Scientist: The target is a bacterial DUF192 domain-containing protein: MAPSIAPTLLCVRNQTRGTVLCPRAMLARSFRDSTRGLLGRPQLSPDEGMLIEAAPFLPLMWMHTFFMAYPIDIVFLGQDNMVMKIQASLEPWRLSAIVFGARKAIELAAGAALEAKTAEGDFISLKTI

The starting minibinder is: FNELDAILIMAYAAVEFLKELGIPLTEKLKKLLAEIEEAAKKGDVKKAHDVLSDFMKEVHKELKKH

Co-folded model of the target and the binder:
Amino acid sequence: MAPSIAPTLLCVRNQTRGTVLCPRAMLARSFRDSTRGLLGRPQLSPDEGMLIEAAPFLPLMWMHTFFMAYPIDIVFLGQDNMVMKIQASLEPWRLSAIVFGARKAIELAAGAALEAKTAEGDFISLKTI
Amino acid sequence: FNELDAILIMAYAAVEFLKELGIPLTEKLKKLLAEIEEAAKKGDVKKAHDVLSDFMKEVHKELKKH
């Protein structure tokens, strides 16, 4: 009997700044869950986001916004959940930078990283809700 | 592996996806693909990326027709 497949939700906090980066981030369980499908998806609300984990054997992360209708922020984290790179307001129909060493990426509504005062070198807390 | 590699991989993946769906490449798509390849050969990341964006928009238009 297959278990229920409810999405794992996480509260993403910026510990360094004492801010909430994303109160309701959906954990993508596979690379296919994390990609933007050919149909696109609705714009993320300010409270919504997606956490995407690097494939275990790949030393980098690389995202895209094809088929999207709205810009997003992408925050790349290293092994210790330190912010390695912020790609703010990435326009639809683009590839992100390739971020070597990144182990997680958080996709957010455009402007969320700035609102939470997030900068490279900040440490991020991920707590299951 | 670098940005030019990623750009070309995405373009060719889109071409393969259209092929699997039986959707022929239009002359516009062929021209844009050639422009991506030429920019990549010259190492012009910005141009290759900009043309890729246009290419993927055209792929999307073709998908919506079918």

How does it sit?

Colleague: Binder helix 3 lies against target F66, F67, W93, R94 and L95. Helix 1 meets target L38, W62, H64 and F66, and binder F1 rests on target L60, W62 and I98. All structures and outcomes here are computed, not measured in an assay.

Scientist: Binder H49 packs against target R94 and L95, hydrogen-bonding to R94 and the L95 backbone. True or false: H49->W would boost affinity.

Colleague: False; predicted affinity goes down. No reliable pose emerges, perhaps because the larger ring cannot reproduce histidine's hydrogen bonds.

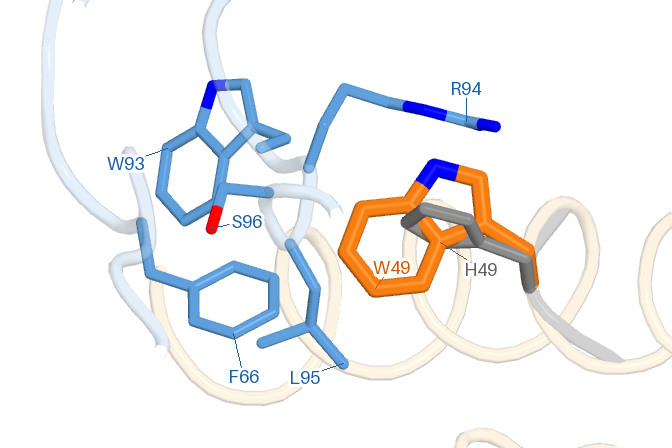
H49->W overlaid on the parent's pose, with the old side chain gray, the new one orange, and target residues including R94 and L95 blue. The close-ups each come from a single predicted structure, whose polar contacts are dashed; the description keeps to bonds found in a majority of the models.

Scientist: Binder H60 rests on target F67 and W93. Should H60->W go into affinity maturation?

Colleague: Optional; predicted binding seems unaffected, and the parent sequence stays. Tryptophan meets the same rings while binder M10 loses target H64, so extra bulk apparently brings no net gain.

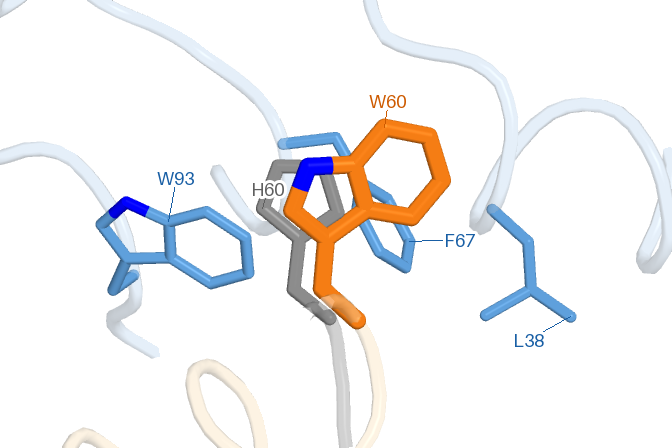
H60->W beside target L38, F67 and W93.

Scientist: Binder L63 grazes target L38 and F67. Does L63->D give better affinity than the parent sequence has?

Colleague: No, poorer predicted affinity. The pose is uncertain; a charge probably suits these nonpolar neighbors badly.

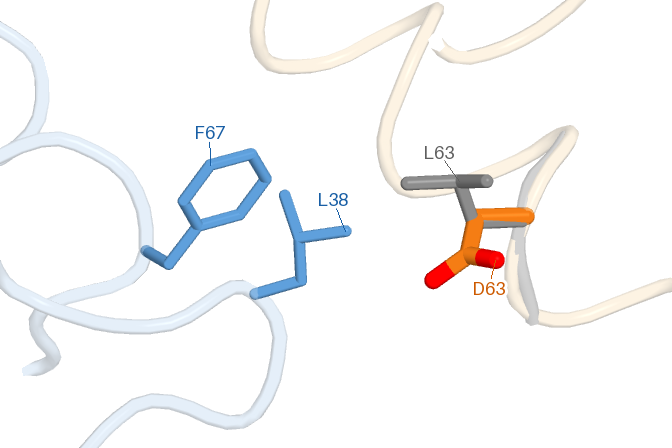
L63->D overlaid on the parent's pose near target L38 and F67.

Scientist: True or false: H60->D, at that contact with target F67 and W93, would boost affinity.

Colleague: True, predicted affinity goes up, and this becomes the parent sequence. Aspartate touches the same two rings, so the contacts don't explain the gain.

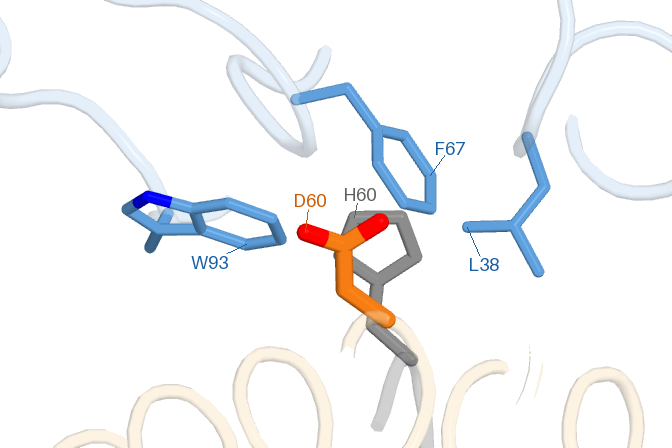
H60->D beside target L38, F67 and W93.

Scientist: Binder I9 has no consistent target contact, and binder D50 forms a salt bridge with target R94. Should I9->F and D50->F go in together?

Colleague: No; they seem to undermine predicted binding severely, leaving no dependable pose. Losing the charge pair is a plausible cause, but this trial cannot separate the mutations.

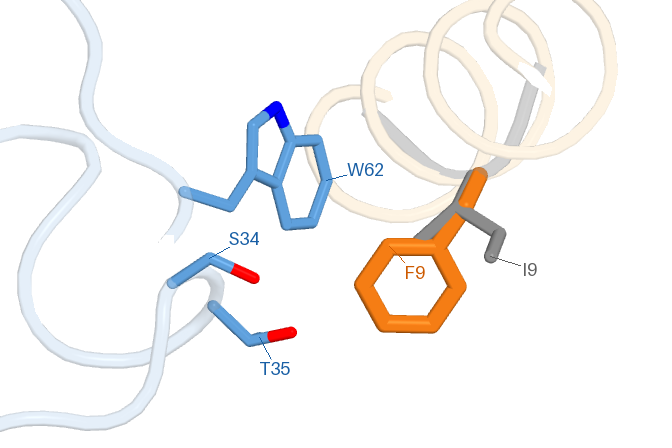
I9->F overlaid on the parent's pose near target S34, T35 and W62.

Scientist: Binder M10 nestles among target L38, W62, F66 and L95, while binder D60 meets target F67 and W93. Does M10->E with D60->F improve on the parent sequence?

Colleague: No, far poorer predicted affinity, with no settled pose. Burying glutamate among hydrophobic residues is probably costly, though D60->F may contribute.

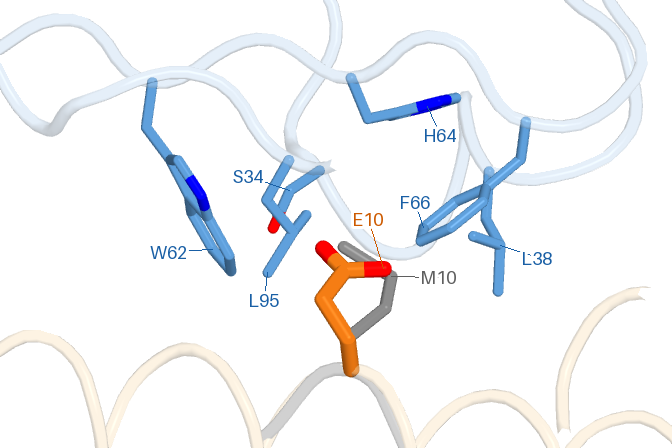
M10->E overlaid on the parent's pose near target L38, W62, F66 and L95.

Scientist: Binder A13 makes no lasting target contact. True or false: A13->G would boost affinity.

Colleague: False; predicted affinity stays level, so alanine remains. Glycine finds no steady partner either, which may be why little changes.

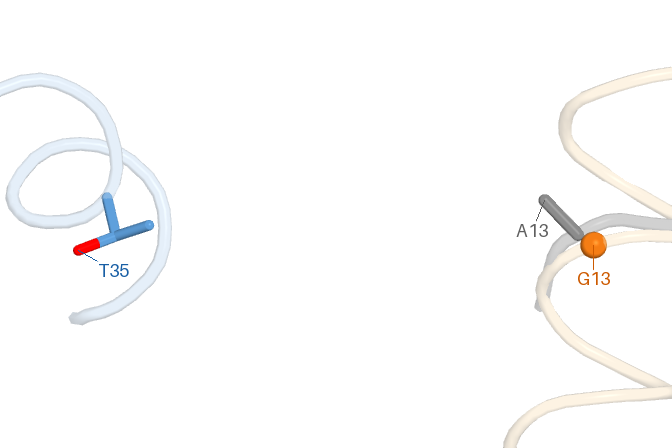
A13->G near target T35.

Scientist: Binder L4 has no regular target partner, and binder F17 now leans on target L39. Should L4->F and F17->N go in together?

Colleague: Yes; they seem to boost predicted binding, and both join the parent sequence. Neither new residue holds a steady target contact, so the gain is unexplained, and this trial credits neither alone.

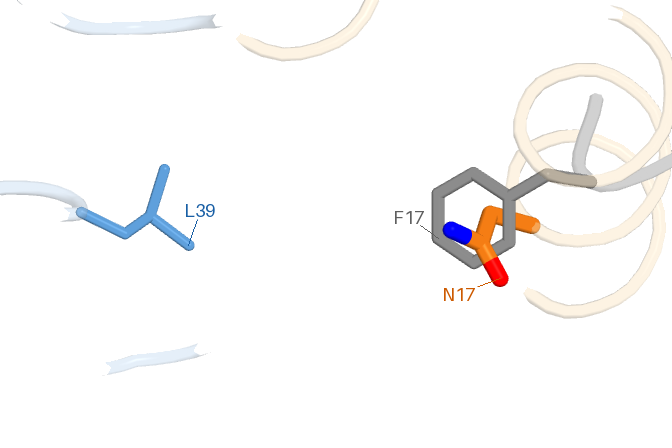
F17->N near target L39.

Scientist: Binder M10 now lies against target W62, H64 and F66. Does M10->S give better affinity?

Colleague: No, much poorer predicted affinity, and the placement is unclear. Serine is small and polar; like the glutamate trial, this suggests the aromatic patch needs a substantial hydrophobic side chain.

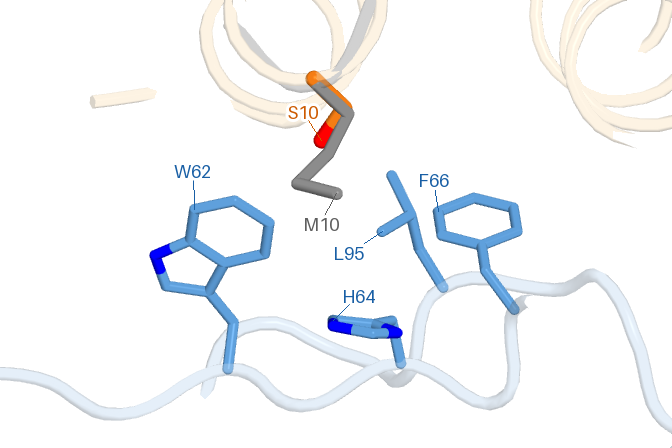
M10->S overlaid on the parent's pose near target W62, H64 and F66.

Scientist: Binder L52 presses against target F66 and L95. True or false: L52->Y would boost affinity.

Colleague: False; predicted affinity drops sharply. No trustworthy pose results, possibly because tyrosine's ring and hydroxyl fit badly in a leucine-sized nonpolar space.

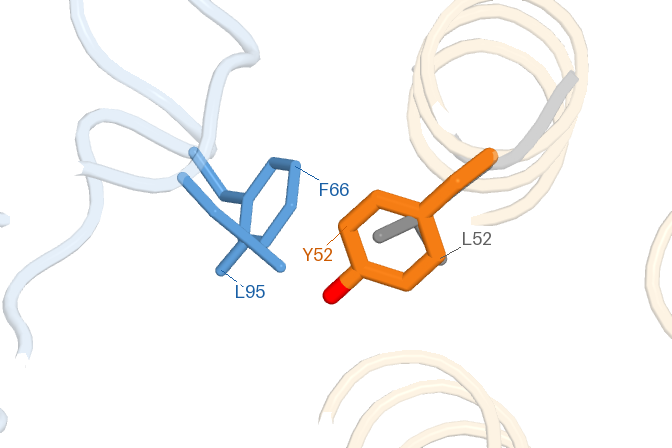
L52->Y overlaid on the parent's pose near target F66 and L95.

Scientist: Binder A13 still lacks a steady target contact. Should A13->G go into the current parent sequence?

Colleague: Yes; it seems to boost predicted binding greatly, and it is kept. The G13 backbone hydrogen-bonds to target T35, perhaps because losing the methyl group allows a closer approach. The same mutation is neutral without F4 and N17, so its value appears to depend on one or both.

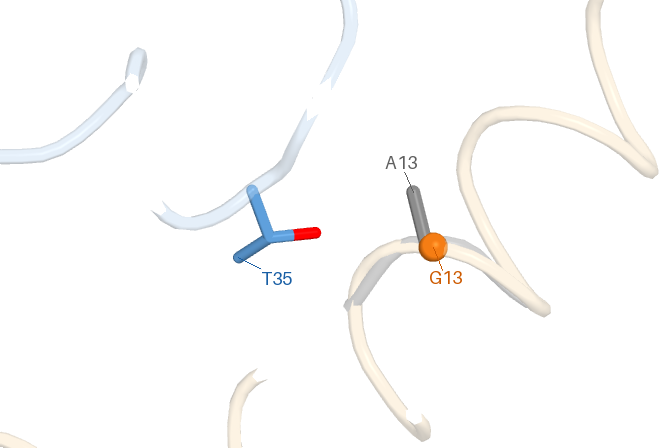
A13->G near target T35, with the old binder overlaid on the new pose.

Scientist: Binder A14 just brushes target T35. Does A14->P improve on the parent sequence?

Colleague: No, far poorer predicted affinity, without a reliable pose. Proline lacks the backbone amide hydrogen that a helix uses, so it likely distorts helix 1 beside G13.

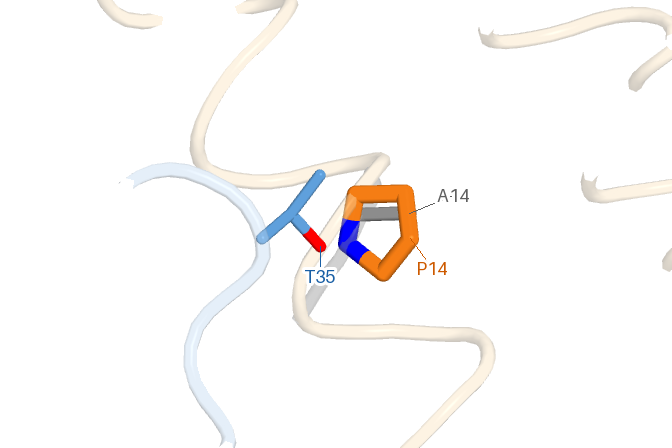
A14->P overlaid on the parent's pose near target T35.

Scientist: Binder D60 still meets target F67 and W93. True or false: D60->G would boost affinity.

Colleague: False; predicted affinity falls steeply, and the pose is unresolved. Histidine, tryptophan and aspartate all offer those rings a side chain. Glycine offers none and may also loosen the helix.

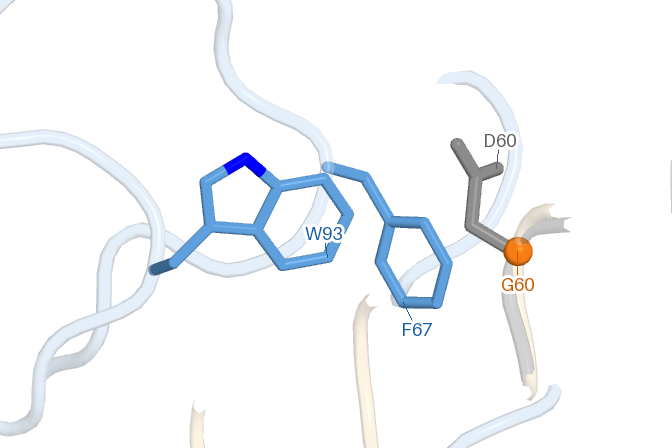
D60->G overlaid on the parent's pose near target F67 and W93.

Scientist: Binder L63 now packs against target L39 and F67. Should L63->Y go into affinity maturation?

Colleague: No; it seems to undermine predicted binding badly. No convincing pose appears, and tyrosine may be too bulky or polar for this spot.

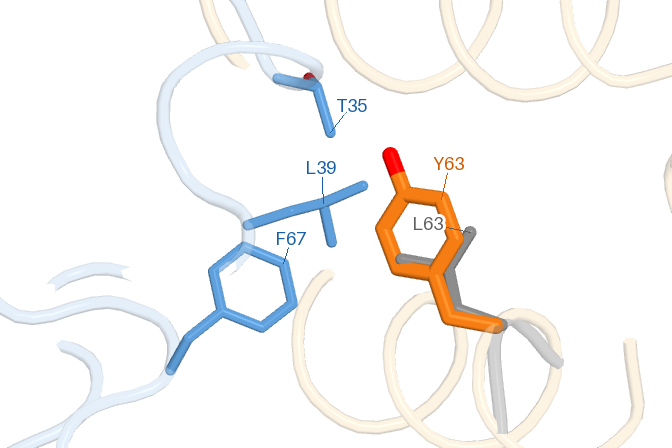
L63->Y overlaid on the parent's pose near target T35, L39 and F67.

Scientist: Does L63->D, at that same contact with target L39 and F67, give better affinity than this parent sequence has?

Colleague: No, far poorer predicted affinity, again with an uncertain pose. The penalty exceeds that of the earlier L63->D trial, plausibly because the charge now replaces a fuller hydrophobic contact.

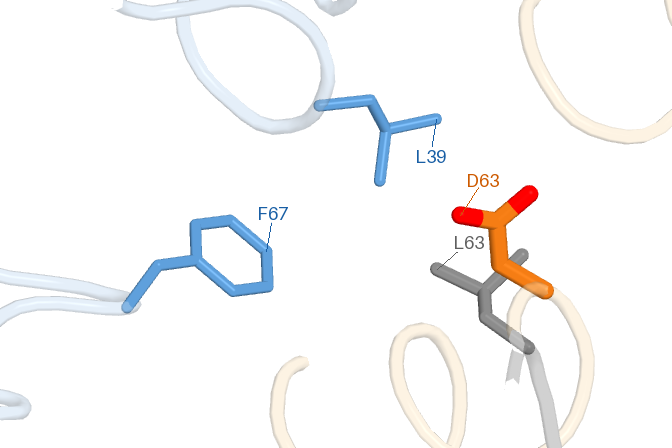
L63->D near target L39 and F67.

Scientist: True or false: A14->G, where the binder lightly touches target T35, would boost affinity.

Colleague: False; predicted affinity goes far down. G14 has no stable target contact, and binder L63 loses target L39 and F67. As with proline, a less stable helix may be responsible, here with effects reaching helix 3.

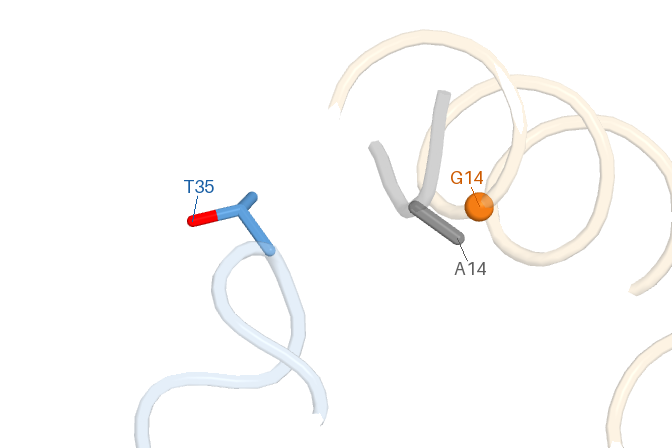
A14->G near target T35.

Scientist: Binder N17 now rests on target T35. Should the reversal, N17->F, go in?

Colleague: No; it seems to undermine predicted binding. Phenylalanine meets target L39 instead. This isolates a benefit of asparagine in this parent sequence, perhaps because a smaller polar side chain lets helix 1 settle against T35.

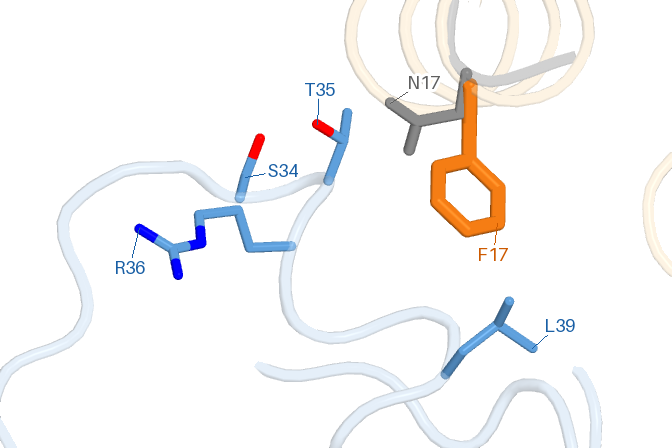
N17->F near target S34, T35, R36 and L39.

Scientist: Which design is best overall?

Colleague: The one carrying L4->F, A13->G, F17->N and H60->D, which has a confidently modelled interface and is predicted to bind far better than the start: FNEFDAILIMAYGAVENLKELGIPLTEKLKKLLAEIEEAAKKGDVKKAHDVLSDFMKEVDKELKKH

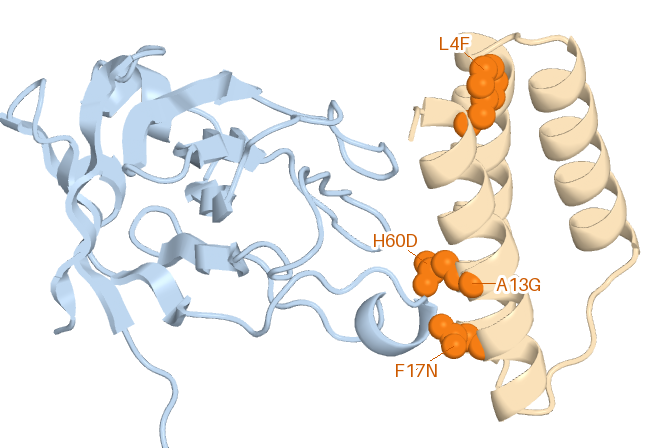
The whole complex, with the target pale blue, the binder pale orange, and side chains that differ from the start as orange spheres.

Scientist: What does this target want from a binder?

Colleague: The predictions favor nonaromatic hydrophobic side chains at three binder positions: M10 against target L38, H64 and F66; L52 against target F66 and L95; and L63 against target L39 and F67. Binder F1 and M56 also cover nonpolar surface, though no trial tests them.

Around target R94, they favor polar partners: binder H49 for hydrogen bonds and D50 for a salt bridge, although D50 is only changed alongside another mutation. Binder S53, also untested, hydrogen-bonds to R94 and the target W93 backbone.

Near target T35, they favor binder G13 together with N17, with alanine retained at 14. Against target F67 and W93, binder position 60 appears to need a side chain, and aspartate fares best among those tried.

They disfavor serine at 10, aspartate at 63, larger aromatics at 49, 52 and 63, proline at 14, and glycine at 14 or 60.